Q: The target is the bacterial zinc-dependent sulfurtransferase SufU: MSTAETDLYQELVVDHKRAPRNFGTLPAPTHHARGHNPQCGDDLSVELCVEQGCLKGIRFNGQGCAICIASASMMTEAVKGREVEFATQLQQRFRAVITGQLEPEEAQLGKLVSLAGVRRYPSRVKCALLGWHALMHALTDPADAPAVSTEPTESTPTNTP

The starting nanobody, numbered sequentially along its chain, is: QLQLVETGGGLVKPGGSLRLSCVVSGFTLSDYAMAWVRQAPGKELEWVSTIFRGGGATHYEDSVRGRFTISTDNAKNTLYLQMSSLKPEDTAVYYCARALSGDDGFEFVYVPWGQGTQVTVSS

Folding the sequences together gives this model.
């Protein structure tokens, strides 16, 4: 196992933390959500312009650890201009990799593979997923819904008819 | 009170078509994501399709992509599932549901559900 592969992933994460892509706001977003991680204080928002089933625009804003910001930055870069269905499928594959359910080699993650090592650190997994969680929240819940959290509530309703 | 009522199920031959309807009351359909979920005899619930908030984006389970179309009529507050090229393995009770972000944001929570409508695909 070469040190060069590890350095590449760390370098890309540092780049995206330092110079996040698609950072800021959209002039006329169609969808918006906030997300926070109460354990580490990561707090970000996502704005989308969805037209004809495609993410015509996406921006994110906020603050957080290097993993949180880099993951959100890479997310926006990967899904901008793509169909929402592509974004939801990519979210599913990324989550599976960083939770240990799918091997990185099999997942077709592109640059997001640089975050695969996060799977060994449960608290960093939640950092890596926050932006994706906010993206999905923006697509599903009303515009005035409360910020999405990385932490479950005390009760969860049954998910059956 | 929140209520979802499915109609349009029935018996159809393989290769046929059906359109399911889900009339929504108690909330504005376009403010939320909506889903179709099915349960075949003896099997677990299976997600079929989602239409995301605002109605402009959709997502389909692999086995129905290209054959099923989810849509809405906001004026009638009604969700549809147009099913074509039906196969025997599509036989199931079909439920509509409102989809919300779950706790921690990783799973959807379906609240409320409809009562379901039976679709049977048989020669």
């Amino acid at each position: 196992m070469s040190t060069a592969e590890t350095d590449l992933y760390q370098e890309l994460v540092v780049d995206h933390k330092r110079a996040p892509r698609n950072f800021g706001t959209l002039p006329a977003p169609t969808h918006h959500a906030r997300g926070h991680n109460p354990q580490c204080g990561d707090d970000l928002s996502v704005e989308l312009c969805v037209e004809q089933g495609c993410l015509k625009g996406i921006r994110f804003n906020g603050q957080g650890c290097a993993i949180c910001i880099a993951s959100a930055s890479m997310m926006t870069e990967a899904v901008k201009g793509r169909e929402v269905e592509f974004a939801t499928q990519l979210q599913q594959r990324f989550r599976a990799v960083i939770t240990g359910q799918l091997e990185p080699e099999e997942a077709q993650l592109g640059k997001l593979v640089s975050l695969a090592g996060v799977r060994r650190y449960p608290s960093r997994v939640k950092c890596a997923l926050l932006g994706w969680h906010a993206l999905m929240h923006a697509l599903t819940d009303p515009a005035d819904a409360p910020a999405v959290s990385t932490e479950p509530t005390e009760s969860t309703p049954t998910n059956t008819p | 009170q929140l209520q979802l009522v499915e109609t349009g199920g029935g018996l159809v031959k393989p290769g046929g078509s059906l359109r399911l309807s889900c009339v929504v009351s108690g909330f504005t359909l376009s403010d939320y994501a909506m889903a179709w979920v099915r349960q075949a005899p003896g099997k677990e619930l299976e997600w079929v399709s989602t239409i995301f908030r605002g109605g402009g984006a959709t997502h389909y389970e692999d086995s129905v992509r290209g054959r099923f179309t989810i849509s809405t009529d906001n004026a009638k507050n009604t969700l549809y599932l147009q099913m074509s090229s039906l196969k025997p393995e599509d036989t199931a009770v079909y439920y509509c549901a409102r989809a919300l972000s779950g706790d921690d944001g990783f799973e959807f929570v379906y609240v409320p559900w409809g009562q379901g409508t039976q679709v049977t695909v048989s020669s």

A: All structures and binding outcomes here are predictions, with no measurements behind them.

Q: Binder F106 in CDR3 rests against target R95 and L129, with a backbone hydrogen bond to R95. What does F106->E do?

A: It is expected to hurt, so the start remains the reference. Glutamate only grazes R95 and loses L129. Nonpolar packing probably matters more here than a charge opposite to the arginine's.

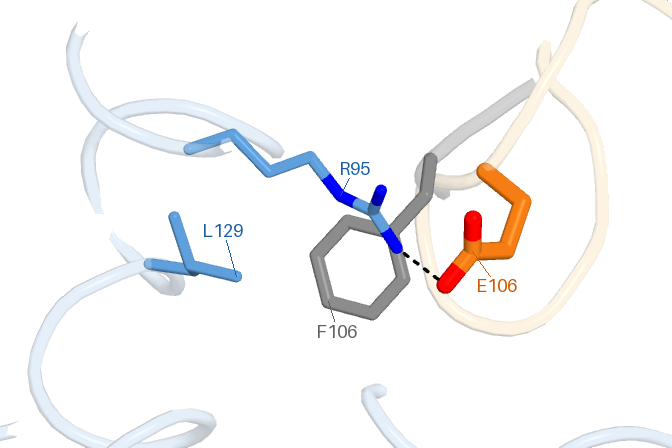
F106->E beside target R95 and L129, with the old side chain gray, the new one orange and target residues blue. These views use one predicted model apiece and draw its polar contacts as dashes; a bond that most other predictions lack is treated as absent in the text.

Q: What about F106->Y at that same spot?

A: No real change is predicted, and phenylalanine stays. Tyrosine contacts target Q91, R95, L129, W132 and H133, and hydrogen bonds to the L129 backbone. Either aromatic ring seems adequate.

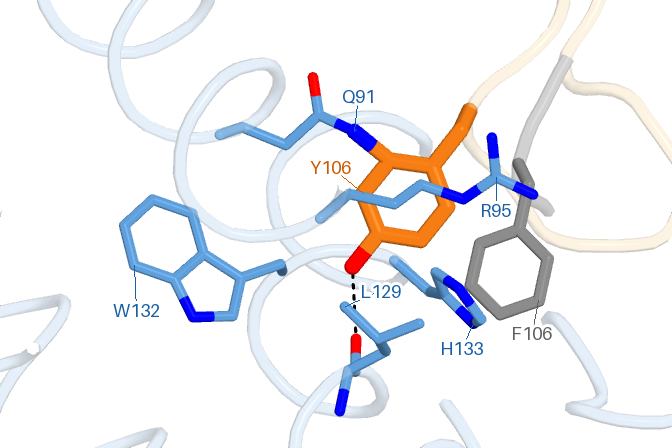
F106->Y among target Q91, R95, L129, W132 and H133.

Q: Binder D103 in CDR3 touches target P152 and hydrogen bonds to T156. How does D103->N fare?

A: This replacement is expected to help and joins the reference. Asparagine lies against target T153 instead. Shedding a negative charge near target E151 may be favorable, though the contacts alone don't explain the gain.

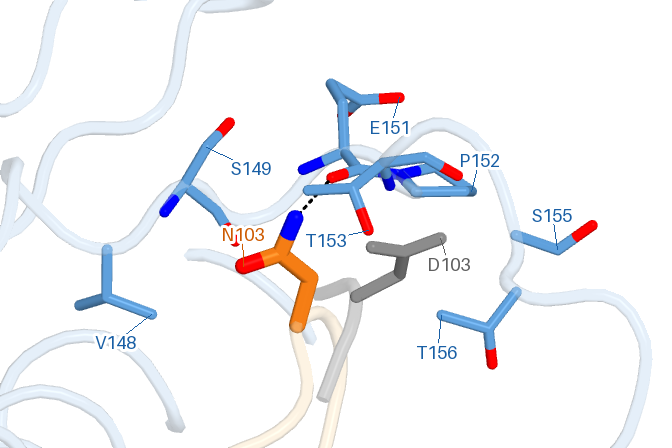
D103->N near target E151, P152, T153 and T156.

Q: Binder H59 in CDR2 touches target E85 and hydrogen bonds to T88, while F108 in CDR3 leans on target T140 and bonds through its backbone to N159. What about H59->Y with F108->I?

A: The pair is expected to hurt badly and is dropped. Tyrosine contacts target E85, T88 and Q89 and bonds to Q92. Isoleucine keeps the N159 bond but leaves T140. That lost packing may be costly, but the two effects aren't separated.

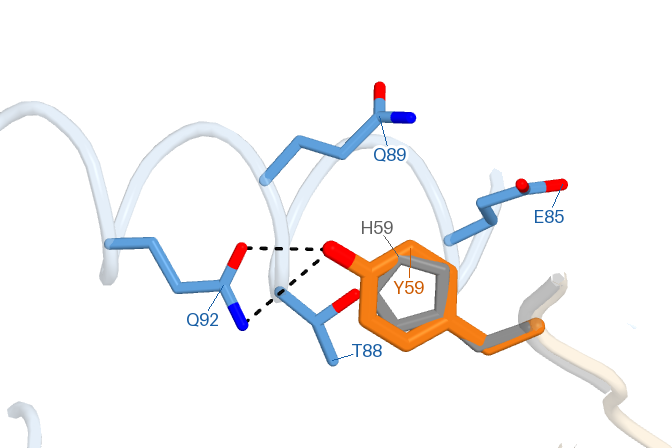
H59->Y beside target E85, T88, Q89 and Q92.

Q: Binder G56 in CDR2 shares a backbone hydrogen bond with target G53. What happens with G56->A?

A: The prediction is about level, so the reference stands. Alanine keeps the bond and reaches target V50, but binder F52 and H59 lose interactions with target T88, and binder Y60 with target E85. These changes may cancel.

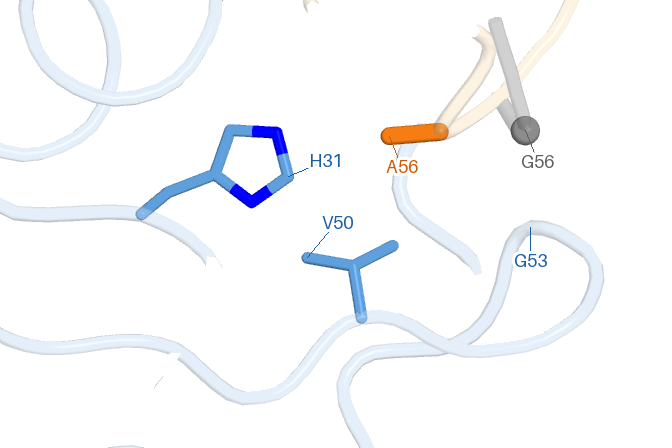
G56->A near target H31, V50 and G53.

Q: In CDR1, binder D31 brushes target T140, D141 and P142, while A33 sits against T140, bonded backbone to backbone. What about D31->Y with A33->V?

A: They are expected to hurt greatly, and neither is kept. No reliable bound arrangement emerges. Extra bulk might crowd target T140, but either replacement could be responsible.

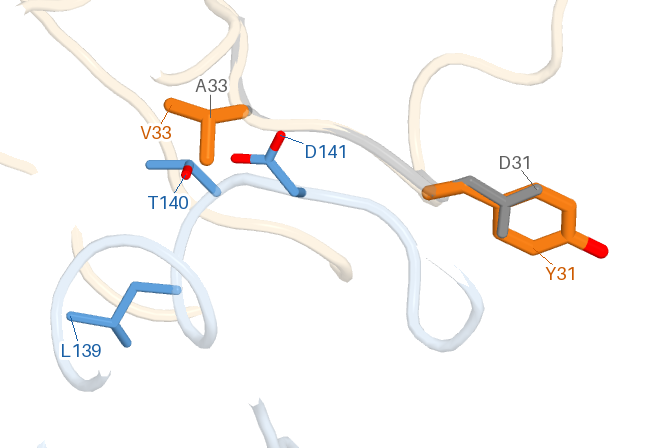
D31->Y and A33->V laid onto the earlier design's pose, beside target L139, T140 and D141.

Q: Binder R53 in CDR2 touches target H31, T140 and P142, and hydrogen bonds to H31 and the backbones of A138, L139 and D141. Binder S101 in CDR3 bonds to target H137 and D141. How do R53->G and S101->D fare together?

A: This variant is expected to hurt severely and is set aside. The binder cannot be placed with confidence. Plausibly, glycine gives up an anchoring side chain, aspartate repels target D141, or both.

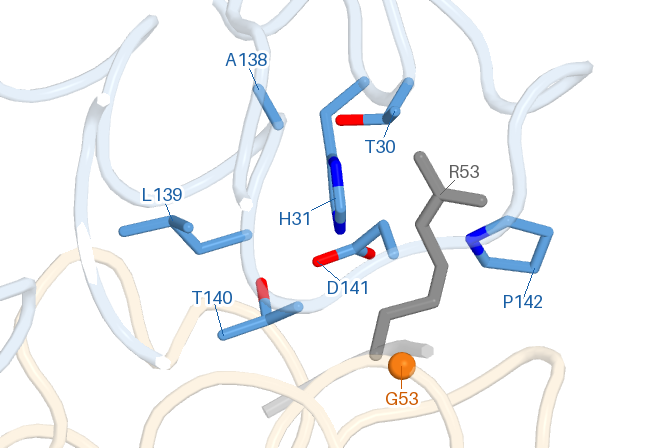
R53->G laid onto the earlier design's pose, near target H31 and A138 through P142.

Q: Binder Y32 in CDR1 rests on target P142, which binder R53 also touches. What about Y32->H with R53->Y?

A: These too are expected to hurt a lot, leaving the reference unchanged. The modelled complex is too uncertain to read contacts from. Tyrosine may be unable to reproduce arginine's bonds to the target backbone, though the histidine could also contribute.

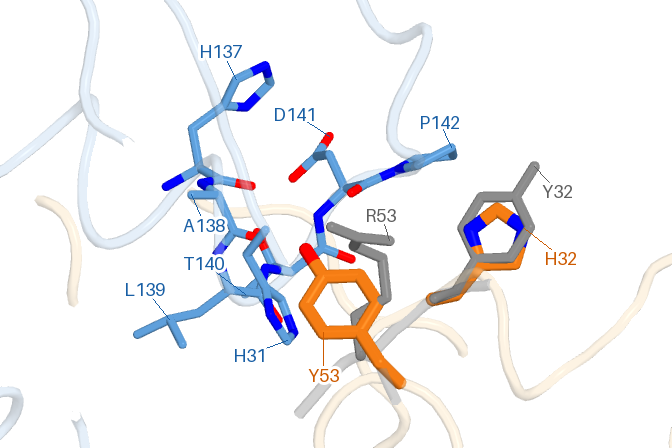
R53->Y and Y32->H laid onto the earlier design's pose, near target H31 and H137 through P142.

Q: Binder L100 in CDR3 lies against target D141. What if L100->R accompanies G56->A, at the backbone link to target G53?

A: Together they are expected to help, and both enter the reference. Arginine forms a salt bridge with D141, and alanine again reaches target V50. Since G56->A alone is neutral, the new charge pair is the likely source of the gain, although L100->R never appears alone.

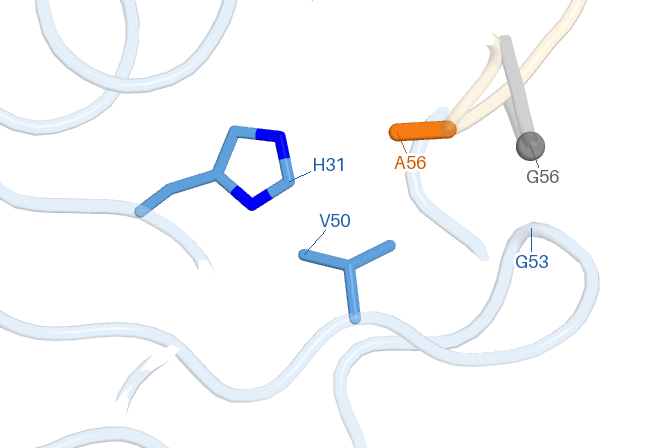
G56->A in this paired variant, with target H31, V50 and G53.

Q: Binder H59 now contacts target V84, E85 and T88, and binder N103 bonds through its backbone to target H133. What about H59->Y with N103->S?

A: Little difference is expected, and neither carries forward. Tyrosine meets target E85, T88 and Q89, while serine pairs backbones with target V148. Tyrosine's tolerance here casts suspicion on F108->I in the earlier pair, without proving it.

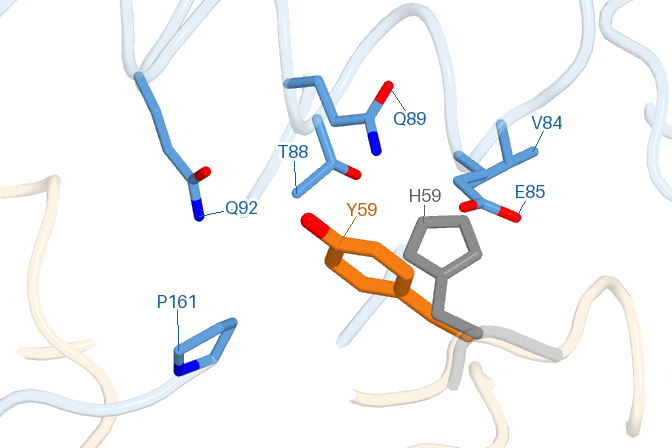
H59->Y near target V84, E85, T88 and Q89.

Q: Binder F52 in CDR2 nestles among target V84, M136, L139 and T140. What does F52->L do?

A: It is expected to hurt sharply, so phenylalanine remains. Leucine reaches only L139, and binder A56 loses its hold on target V50 and G53. This largely nonpolar patch apparently needs the ring's breadth as well as its hydrophobicity.

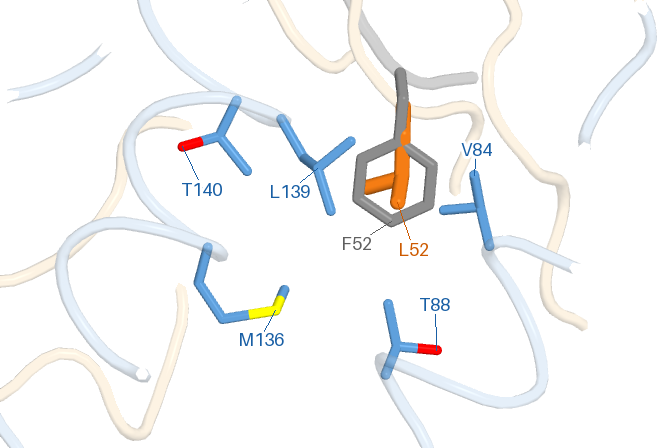
F52->L among target V84, T88, M136, L139 and T140.

Q: Binder S101 hydrogen bonds to target H137 and D141, and through its backbone to T140 and D141. How about S101->R?

A: Arginine is expected to hurt and isn't retained. It contacts target M136, H137, T140 and D141 and bonds to the P161 backbone, but the binder shifts, and its framework L45 loses target T160 and P161. The side chain is probably too large for the original fit.

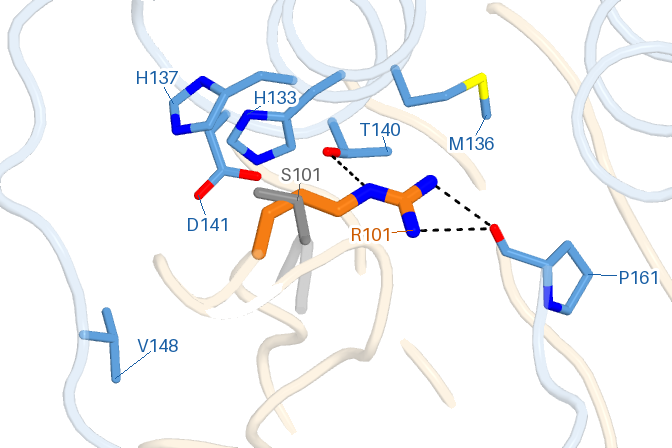
S101->R near target M136, H137, T140, D141 and P161.

Q: Binder R100 has its salt bridge to target D141, and G105 in CDR3 has a backbone bond to target H133. What comes of R100->Y with G105->L?

A: The combination is expected to hurt, so the reference holds. Tyrosine touches target D141 and P142, and leucine touches target L129 and H133. The added packing seems a poor trade for the salt bridge and hydrogen bond, though each replacement's share is unknown.

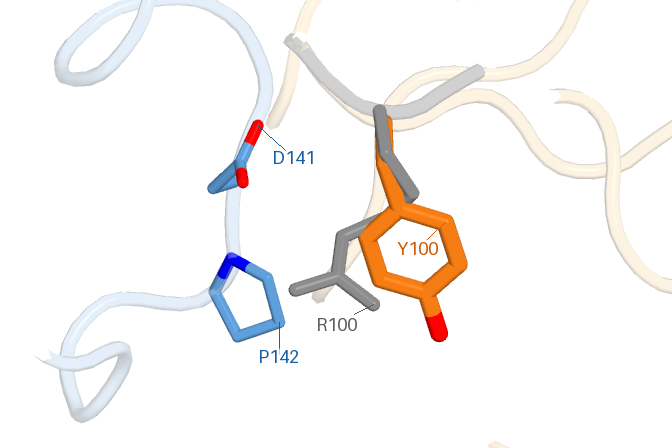
R100->Y beside target D141 and P142.

Q: Binder R53 engages target H31 and A138 through D141, while Y110 in CDR3 bonds through its backbone to target N159. What about R53->L with Y110->K?

A: They are expected to hurt heavily and are discarded. The binder moves, leucine only skims target H31 and L139, and lysine finds no lasting partner. Losing the bonds around binder position 53 is a plausible cause, but it isn't isolated.

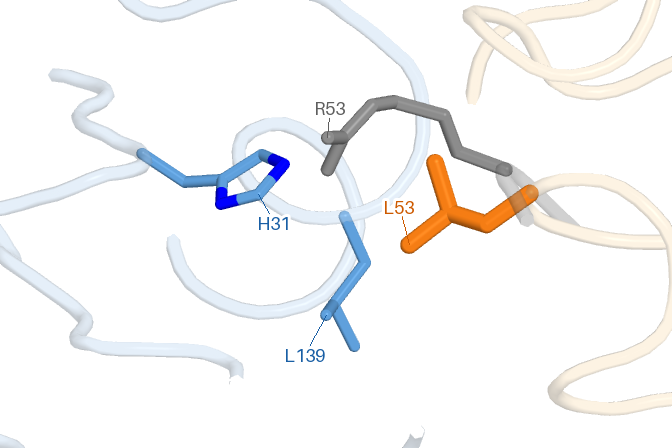
R53->L near target H31 and L139, with the old binder laid onto the new pose.

Q: Returning to binder S101, against target H137, T140 and D141, what does S101->G do?

A: Predicted binding is about the same, and serine stays. Glycine's backbone bonds to all three, and binder G102 adds a bond to H137. A small residue seems sufficient, even without the hydroxyl.

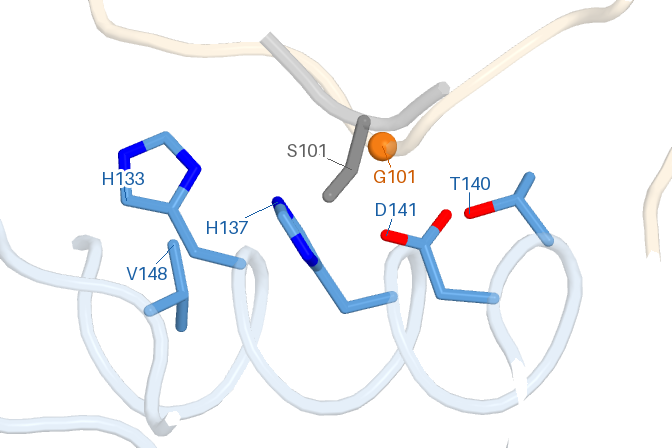
S101->G near target H133, H137, T140, D141 and V148.

Q: With binder R53 on target H31 and A138 through D141, and binder H59 on target V84, E85 and T88, how do R53->K and H59->D fare?

A: The pair is expected to help and becomes part of the reference. Lysine preserves arginine's contacts and also bonds to the target D141 backbone, while binder N103 gains contacts with target V148 and S149. Aspartate sits against target E85, a meeting of like charges that doesn't explain the gain. A better fit elsewhere may outweigh it, but neither replacement can take the credit alone.

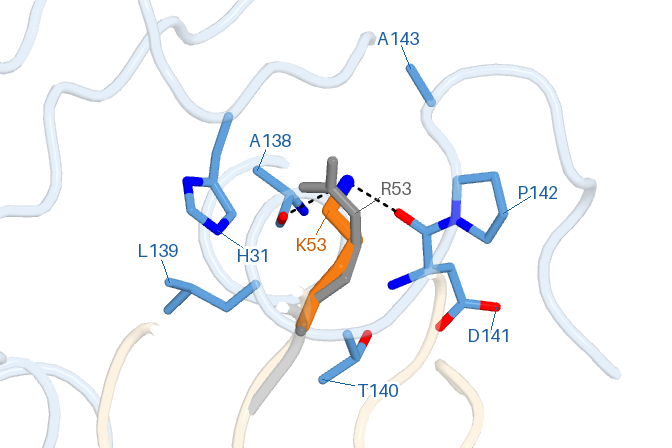
R53->K beside target H31 and A138 through A143.

Q: Which design comes out best overall?

A: The one carrying R53->K, G56->A, H59->D, L100->R and D103->N is predicted to bind far better than the start, with a confidently modelled interface: QLQLVETGGGLVKPGGSLRLSCVVSGFTLSDYAMAWVRQAPGKELEWVSTIFKGGAATDYEDSVRGRFTISTDNAKNTLYLQMSSLKPEDTAVYYCARARSGNDGFEFVYVPWGQGTQVTVSS

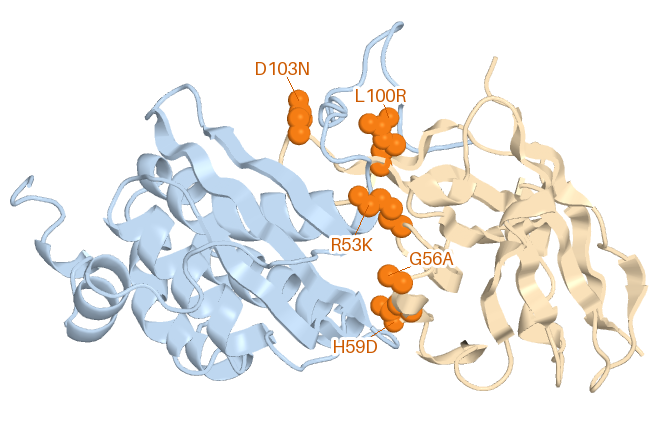
The whole final complex, with the target pale blue, the binder pale orange and side chains that differ from the start as orange spheres.

Q: What does this target want from a binder?

A: The predictions favor a grip centered on target M136 through D141. On the binder, that means a broad aromatic ring at 52, a long, positive hydrogen bond donor at 53, arginine at 100 to pair with target D141, and a small residue at 101. They also favor phenylalanine or tyrosine at 106, against target R95 and L129, and asparagine over aspartate at 103, beside the target's tail. Binder positions 56 and 59 appear more tolerant.

They argue against shrinking binder F52 to leucine, putting bulk at 101 or placing an acid at 106. Less certainly, since the evidence comes from paired replacements, they favor leaving CDR1 and F108 intact around target T140.